Biochemist: The target is cytochrome c4 from Pseudomonadota, and the sequence used is MADAESIETSNQKIGIGSPIRGKEKSDSGRCQECHGVDGMSTDAKVPNHAGQYADYLIKQLKNFQSGERTHQVMTIMAEDLSTEDIADIAAYFASQKPMQGEDVNRVNPVASNLFNNGDQARGIPACNSCHGINGKGKITDTVVYPMIGGQRETYLRGQLVNWKLNERHNSPEGVMNKVAQLLSEDEIDALAYYISGL
The starting binder, a 78-residue minibinder, is QSIAEEIMDMLQKDFGLSKDEAEAFMRALYNTGSAESYDKAMAFLEKLRKSGDKKSKKFRKFVKLLVILLFRLYKKRQ

Predicted starting complex, target first:
Amino acid sequence: MADAESIETSNQKIGIGSPIRGKEKSDSGRCQECHGVDGMSTDAKVPNHAGQYADYLIKQLKNFQSGERTHQVMTIMAEDLSTEDIADIAAYFASQKPMQGEDVNRVNPVASNLFNNGDQARGIPACNSCHGINGKGKITDTVVYPMIGGQRETYLRGQLVNWKLNERHNSPEGVMNKVAQLLSEDEIDALAYYISGL
Amino acid sequence: QSIAEEIMDMLQKDFGLSKDEAEAFMRALYNTGSAESYDKAMAFLEKLRKSGDKKSKKFRKFVKLLVILLFRLYKKRQ
């Protein structure tokens, strides 16, 4: 079919991936062992990718390759992926039904207030001003704010700690480091609990 | 072919170990089933990756297979 063939070729040329090739590559590259067949992870420390924005996933895989982001497993698994592989795998997971937490409607007044309103006195922006209502993410012309609602609680907590301690530093202008450094450990725990339930 | 069989094949065919040496390696690997043992095995794997020939596609494939097998063994023990 000319339209289908044309679309596939254009995706490869401009870096837009094919979910069909991405499914095959995620299976053969064993992404599913940790992240799940549909992007719902098989372990609490491993992030869900189901329904995540493709551009965010592409950035993270490239950042693992460049060393801008490091992880003892993902640095190894991302090492040999071509640009086409990255685009295809990201497209596959982005095409999946958006992630949902295992235990929705988690209540924490401190976290919900920080998430929805921030804390002006400390300079903490509302989390949803970037990450969207219920943490469902947001795309602007220049930035992709990842979906965080429904993400694994243990993963969320770990990343906020890594941002705070500058062990992760691949956010634009260091914005996530600045935010995380203003949060207490108790607030990080509360946010991870609350956001994983969205 | 299972991941364990693939690792055994690579140890013998690509890295020159005898069958006995490859079996010893696999026994040591399978003994890393606890969370503490998993963390130690991953630390050892990172040292191995840094010391090996990073240009070798076979070595990089071998390291990836080890990572996946260790993850499976860790999950099985939870």
């Amino acid at each position: 079919m000319a339209d289908a063939e044309s679309i596939e070729t254009s995706n490869q040329k401009i870096g837009i991936g094919s979910p069909i090739r991405g499914k095959e590559k995620s299976d053969s590259g064993r992404c599913q062992e940790c992240h799940g067949v549909d992007g719902m992870s098989t372990d609490a420390k491993v992030p869900n990718h189901a329904g995540q924005y493709a551009d965010y996933l592409i950035k993270q895989l490239k950042n693992f390759q460049s060393g801008e982001r490091t992880h003892q497993v993902m640095t190894i698994m991302a090492e040999d992926l071509s640009t086409e592989d990255i685009a295809d795998i990201a497209a596959y997971f982005a095409s999946q039904k958006p992630m949902q937490g295992e235990d929705v409607n988690r209540v924490n007044p401190v976290a919900s207030n920080l998430f929805n309103n921030g804390d002006q006195a400390r300079g903490i922006p509302a989390c949803n001003s970037c990450h969207g209502i219920n943490g469902k993410g947001k795309i602007t012309d220049t930035v992709v704010y990842p979906m965080i609602g429904g993400q694994r609680e243990t993963y969320l907590r770990g990343q906020l700690v890594n941002w705070k301690l500058n062990e992760r530093h691949n956010s634009p202008e260091g914005v996530m480091n600045k935010v995380a450094q203003l949060l207490s450990e108790d607030e990080i725990d509360a946010l991870a609990y609350y956001i994983s339930g969205l | 072919q299972s991941i364990a069989e693939e690792i055994m094949d690579m140890l013998q065919k690509d890295f020159g170990l005898s069958k006995d040496e490859a079996e010893a390696f696999m026994r040591a690997l399978y003994n890393t089933g606890s969370a503490e043992s998993y963390d130690k095995a991953m630390a050892f794997l990172e040292k191995l990756r840094k010391s090996g020939d990073k240009k070798s596609k076979k070595f990089r494939k071998f390291v990836k297979l080890l990572v996946i097998l260790l993850f499976r063994l860790y999950k099985k023990r939870q």
Every structure and binding effect discussed here is a computational prediction, with no experimental measurement behind it. In which direction does p.Arg60Lys, in helix 4 of the binder, push predicted binding?

Structural biologist: Nowhere; it is predicted to stay about the same, so the working design is still the starting one. Arg60 packs on the target's Asp80 and forms a salt bridge with it. Lys60 still packs there, but the salt bridge is gone from the model. Retained packing and a retained positive charge near an acid probably explain the small effect.

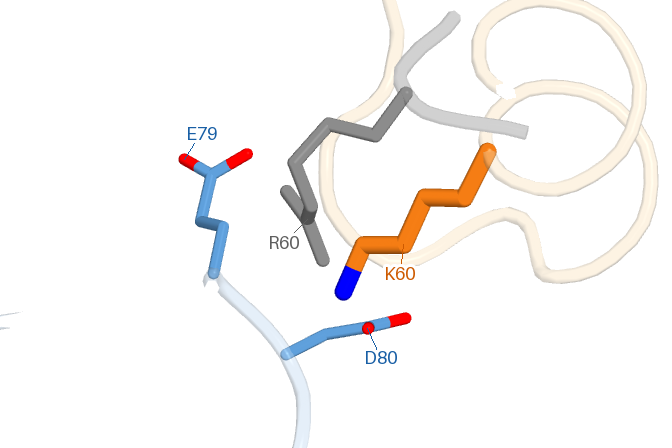
Close-up of p.Arg60Lys, with the old side chain in gray, the new one in orange and target residues Glu79 and Asp80 in blue. Throughout, dashed lines are the polar contacts of just the one model drawn; the discussion ignores those that don't recur across predictions.

Biochemist: Please excuse the basic question, but what does the triple variant p.Leu65Thr, p.Phe71Ala and p.Gln78Glu do to affinity for the target?

Structural biologist: It is predicted to reduce it, so the variant is dropped. Phe71, in helix 4, packs on the target's Cys34, Asp43 and Val46; Ala71 makes only slight contact with Val73. Thr65 gains a hydrogen bond to Arg30, and Glu78, at the chain's end, comes only marginally near Lys45. Losing the large aromatic surface is a likely cause, but the three mutations were not separated.

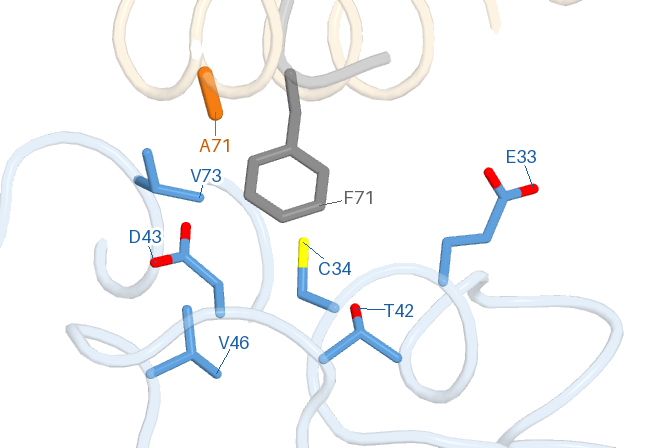
Close-up of p.Phe71Ala beside target residues Glu33, Cys34, Thr42, Asp43, Val46 and Val73.

Biochemist: True or false: relative to the working design, p.Ile68Tyr in helix 4 would favor binding to the target.

Structural biologist: False; it is predicted to disfavor binding. Ile68 packs on the target's Arg30, Glu33 and Met77. Tyr68 keeps Arg30 and Met77 and adds a hydrogen bond to the backbone of Gly29, but loses Glu33. Neighboring binder residues even gain contacts. My inference is that the larger, more polar side chain suits this spot poorly, despite its new bond.

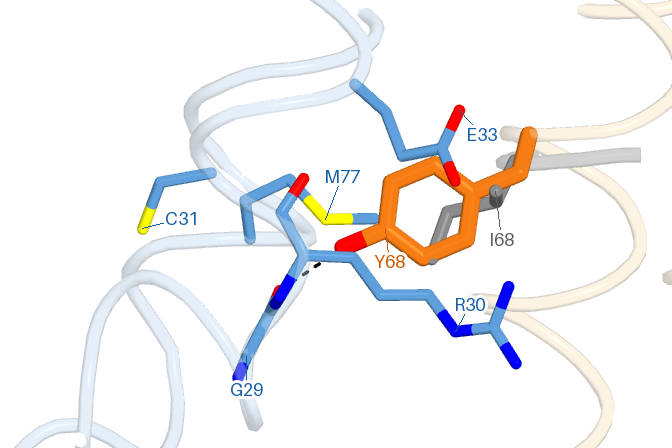
Close-up of p.Ile68Tyr with target residues Gly29, Arg30, Cys31, Glu33 and Met77.

Biochemist: Does the p.Arg72Tyr variant, also in helix 4, enhance predicted binding of the binder to the target?

Structural biologist: No, predicted binding is essentially unaltered, and the working design stands. Arg72 forms a salt bridge with the target's Glu33, whereas Tyr72 has no steady contact with the target at all. The contacts don't show what makes up for that loss.

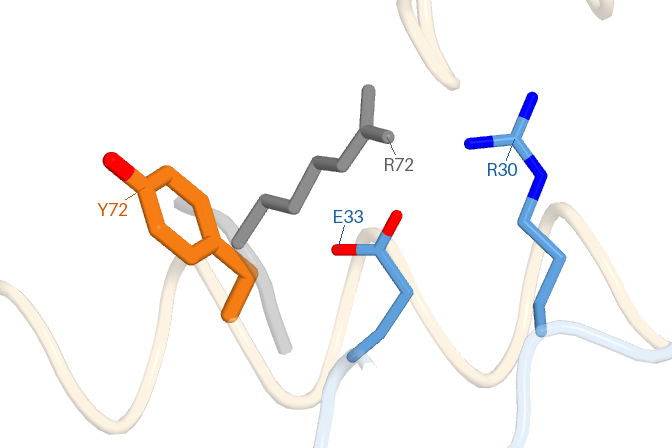
Close-up of p.Arg72Tyr near target residues Arg30 and Glu33.

Biochemist: At the same position, in which direction does p.Arg72Lys push binding?

Structural biologist: Upward, according to the predictions, so Lys72 joins the working design. Lys72 keeps the salt bridge with the target's Glu33 and adds a hydrogen bond to that residue's backbone. A positive side chain that holds Glu33 in two ways plausibly accounts for the gain.

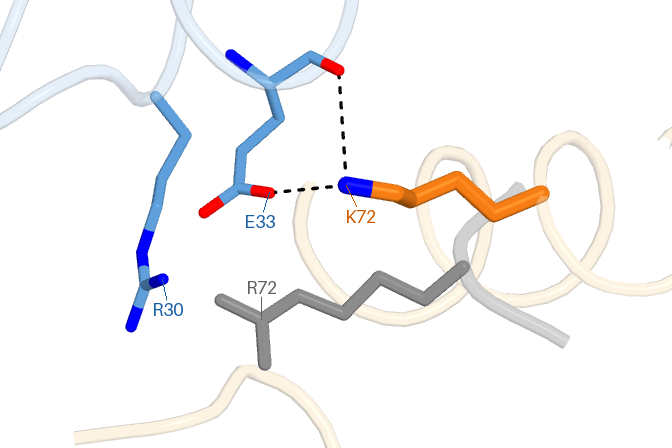
Close-up of p.Arg72Lys with target residues Arg30 and Glu33.

Biochemist: Now that Lys72 is in place, what does p.Lys64Glu in helix 4 do to affinity for the target?

Structural biologist: It is predicted to leave it about the same, and the mutation isn't carried forward. Lys64 packs on the target's Met77 and pairs with Asp80. Glu64 keeps the Met77 packing but sets a negative charge near Asp80. Elsewhere, the binder's Arg49 picks up a salt bridge with Asp80 and Arg60 one with Glu79, which may offset the repulsion.

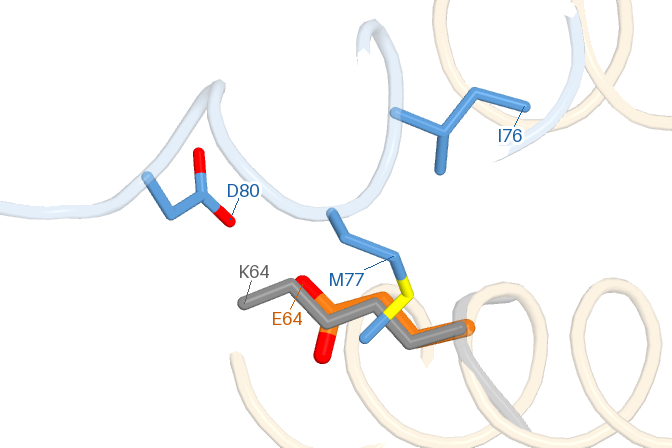
Close-up of p.Lys64Glu with target residues Ile76, Met77 and Asp80.

Biochemist: True or false: relative to the working design, p.Lys64Val would favor binding to the target.

Structural biologist: False; it is predicted to disfavor binding. Val64 still packs on the target's Met77, but it has no charge to pair with Asp80. Here, unlike in the Glu64 variant, no neighboring salt bridge appears in compensation, which may be why this one falls behind.

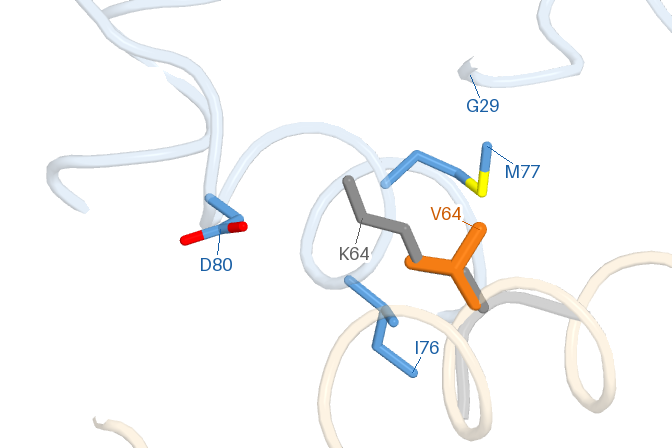
Close-up of p.Lys64Val with target residues Gly29, Ile76, Met77 and Asp80.

Biochemist: Does the p.Ile68Phe variant enhance predicted binding of the binder to the target?

Structural biologist: No, it is predicted to reduce binding. Phe68 packs on the same three target residues as Ile68: Arg30, Glu33 and Met77. The losses lie elsewhere: Gln1's backbone hydrogen bond to Arg30, Ile3's packing on Glu33 and Arg49's salt bridge with Glu79. As with Tyr68, a bulky ring may disturb the surrounding fit.

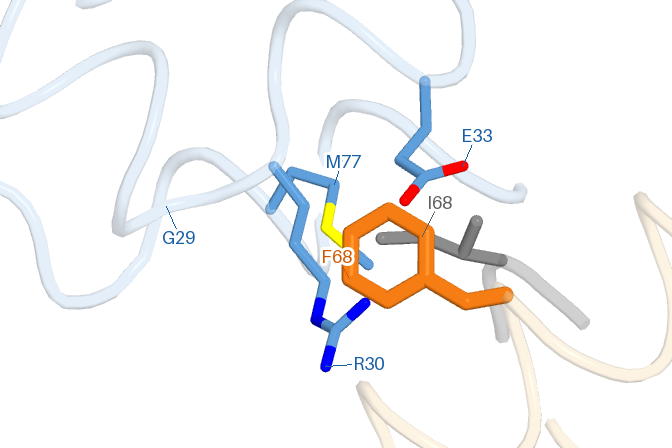
Close-up of p.Ile68Phe with target residues Gly29, Arg30, Glu33 and Met77.

Biochemist: Moving to helix 1, in which direction does p.Ile3Leu push binding?

Structural biologist: Nowhere; predicted binding stays about level, and Ile3 is kept. Ile3 packs on the target's Arg30 and Glu33, while Leu3 reaches only Arg30. Lys72 now packs on Glu33. The two side chains are equally greasy and similar in size, so a small effect is unsurprising.

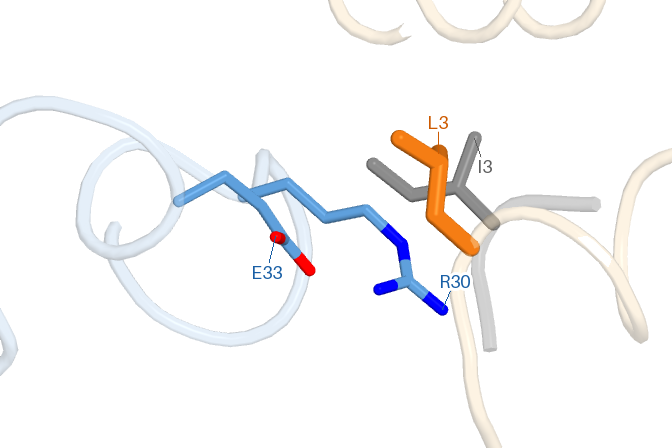
Close-up of p.Ile3Leu with target residues Arg30 and Glu33.

Biochemist: What does p.Glu6Gln, one turn further along helix 1, do to affinity for the target?

Structural biologist: It is predicted to reduce it. Glu6 forms a salt bridge with the target's Arg30; Gln6 is nearly the same size but neutral, and manages only a hydrogen bond. Gln1 and Ile3 also lose their contacts with Arg30. The missing negative charge is the likeliest reason.

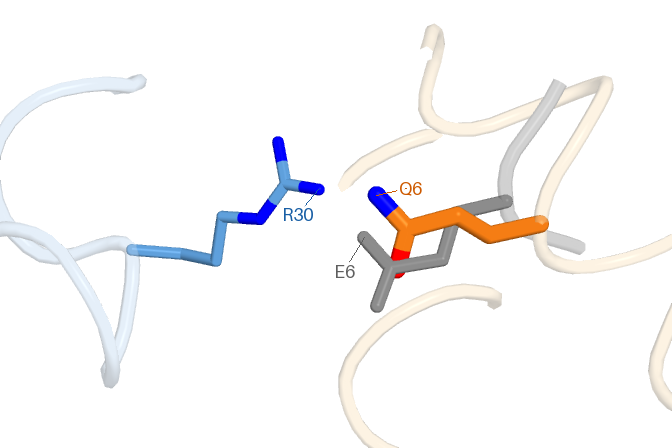
Close-up of p.Glu6Gln with target residue Arg30.

Biochemist: True or false: relative to the working design, p.Gln1His, p.Ser2Ala and p.Arg49Gln together would favor binding to the target.

Structural biologist: False; predicted binding would be about unaffected, so none of the three is adopted. His1 loses the backbone hydrogen bond to the target's Arg30, and Ala2 loses a slight contact there. In helix 3, Arg49 packs on Ile76 and pairs with Glu79; Gln49 packs on both but cannot form the salt bridge. Arg60 gains one with Glu79, which may balance the account.

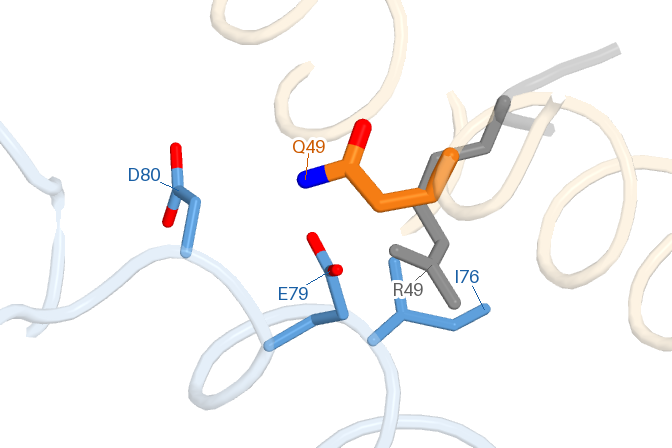
Close-up of p.Arg49Gln, the old binder laid onto the new pose, with target residues Ile76, Glu79 and Asp80.

Biochemist: Does the p.Ile3Arg variant enhance predicted binding of the binder to the target?

Structural biologist: No, it is predicted to reduce binding. Arg3 gains a salt bridge with the target's Glu33, but Ile3's packing disappears and Lys72 loses its own salt bridge with Glu33. The new charge seems to replace an existing interaction rather than add to it.

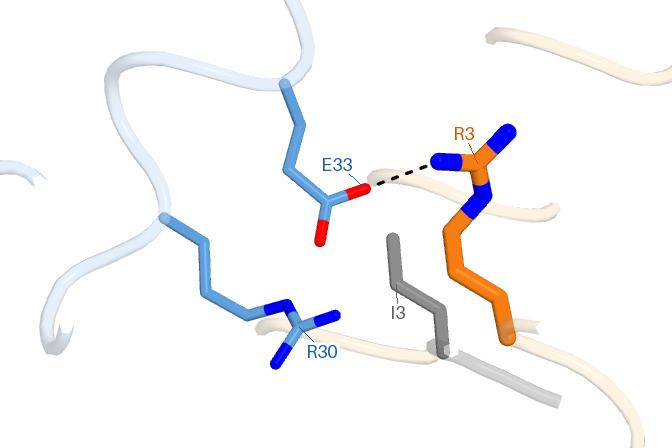
Close-up of p.Ile3Arg with target residues Arg30 and Glu33.

Biochemist: In which direction does p.Ile3Trp push binding?

Structural biologist: Downward, and by a large predicted margin. Despite its size, Trp3 makes only slight contact with the target's Arg30 and Glu33, where Ile3 packs on both. The binder also loses Gln1's hydrogen bond to Arg30 and Phe71's packing on Val73. The side chain is probably too bulky for this spot.

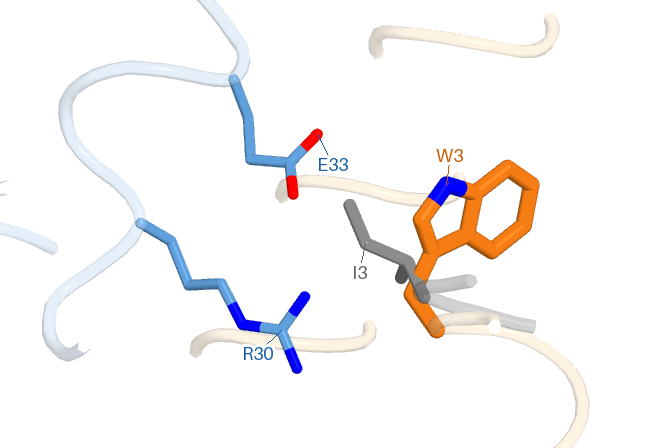
Close-up of p.Ile3Trp with target residues Arg30 and Glu33.

Biochemist: And what does p.Ile3His do to affinity for the target?

Structural biologist: It is predicted to reduce it. His3 packs on the target's Glu33 and forms a hydrogen bond with it, but gives up Arg30. Ile68 loses its packing on Glu33 too. One polar contact seems a poor exchange for greasy packing.

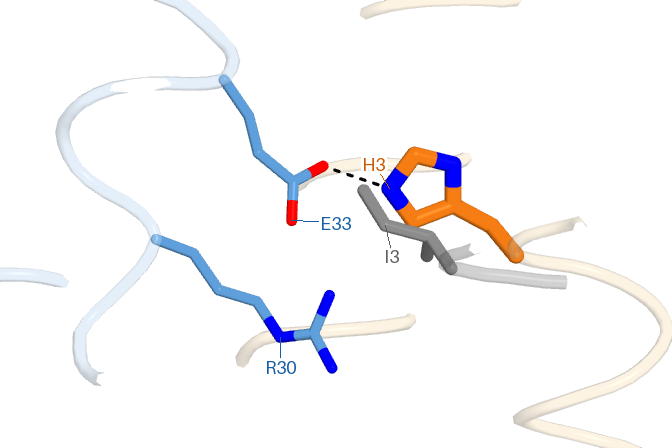
Close-up of p.Ile3His with target residues Arg30 and Glu33.

Biochemist: True or false: relative to the working design, p.Gln1Trp, p.Arg60His and p.Lys64Thr together would favor binding to the target.

Structural biologist: False; they are predicted to disfavor it strongly. Trp1 keeps the backbone hydrogen bond to the target's Arg30. His60 has only a hydrogen bond to Asp80, and Thr64 only its packing on Met77, so both salt bridges with Asp80 vanish. That double loss is a plausible cause, though the mutations were not tested singly.

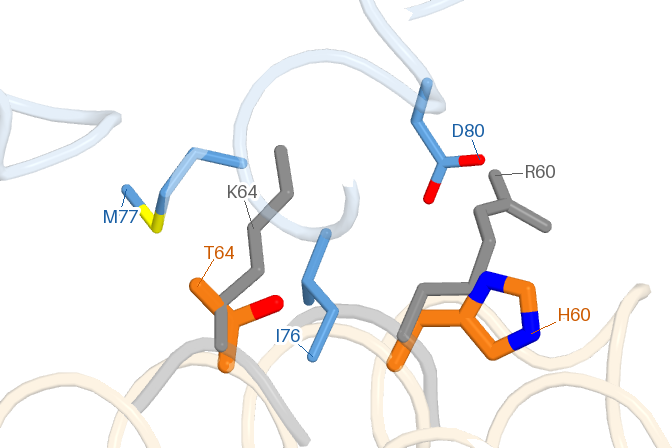
Close-up of p.Lys64Thr and p.Arg60His with target residues Ile76, Met77 and Asp80.

Biochemist: Does the variant carrying p.Gln1Glu, p.Ile3Phe and p.Ile68Val enhance predicted binding of the binder to the target?

Structural biologist: No, it is predicted to reduce binding greatly. Glu1 loses the hydrogen bond to the target's Arg30, Phe3 packs on Glu33 but no longer on Arg30, and the shorter Val68 gives up Met77. Each change costs a contact, and the blame can't be divided among them.

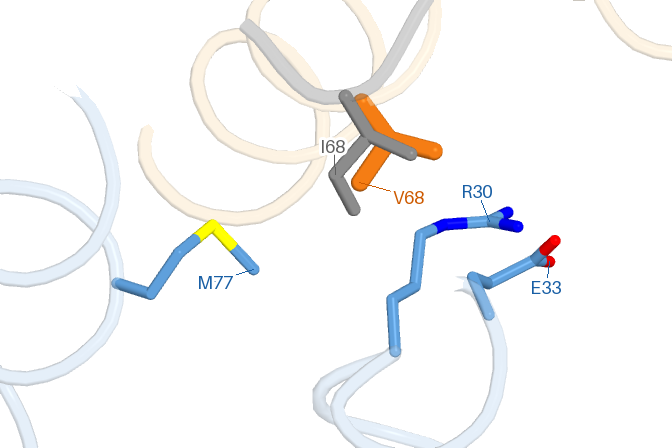
Close-up of p.Ile68Val with target residues Arg30, Glu33 and Met77.

Biochemist: In which direction does p.Ile3Asn push binding?

Structural biologist: Downward, by prediction. Asn3 forms hydrogen bonds with both the target's Arg30 and Glu33, but Ile3's packing on them is gone, as is Gln1's bond to Arg30. Again, polar contacts don't appear to repay the lost greasy surface.

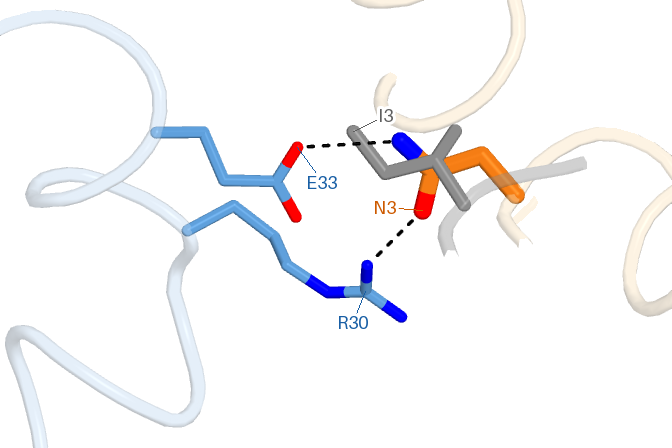
Close-up of p.Ile3Asn with target residues Arg30 and Glu33.

Biochemist: What do p.Lys61Asp, p.Val67Ala and p.Lys75Ser, all in helix 4, do together to affinity for the target?

Structural biologist: They are predicted to raise it, and all three enter the working design. Residue 61 has no steady target contact before or after. Ala67 keeps Val67's packing on the target's Ile76 but loses Val73, while Ser75 replaces Lys75's packing on Asp43 with a hydrogen bond. The binder's Leu45 and Val63 now pack on Ile76, and Phe71 on Asp43. The smaller Ala67 may let those neighbors in, but no single mutation can be credited.

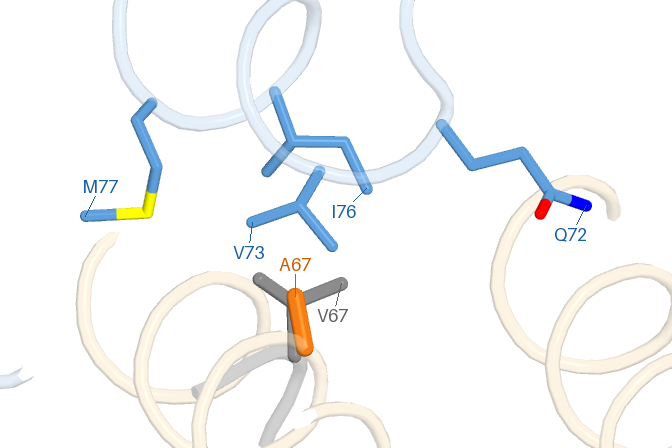
Close-up of p.Val67Ala with target residues Gln72, Val73, Ile76 and Met77.

Biochemist: Which design finishes best?

Structural biologist: This one, carrying p.Arg72Lys, p.Lys61Asp, p.Val67Ala and p.Lys75Ser, is predicted to be far better than the start: QSIAEEIMDMLQKDFGLSKDEAEAFMRALYNTGSAESYDKAMAFLEKLRKSGDKKSKKFRDFVKLLAILLFKLYSKRQ

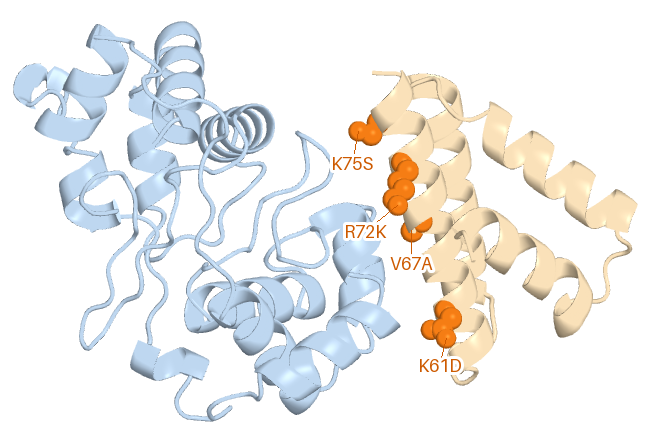
The whole final complex, with the target in pale blue, the binder in pale orange and the side chains that differ from the start as orange spheres.

Biochemist: So what does this target want from a binder?

Structural biologist: The predictions favor a greasy helix 4 edged with charge. At position 68, Ile is preferred over the aromatic rings Tyr and Phe. Position 3 wants a medium-sized aliphatic, Ile or Leu; Arg, His, Asn and especially Trp fare worse. Phe71 looks worth keeping, though its removal was tested only in company.

For charge, Lys72 suits Glu33 best, although Tyr72 does no worse than Arg72. Glu6 should stay negative to face Arg30. Around Asp80, keep positive charge at 60 and 64: Lys60 is tolerated, Val64 is not, and Glu64 gets by perhaps only because neighbors re-pair. Small or polar residues at 67 and 75 come with a predicted gain, but only as a set with Asp61. Above all, avoid trading snug packing for a lone polar contact, or adding bulk where the fit is already close.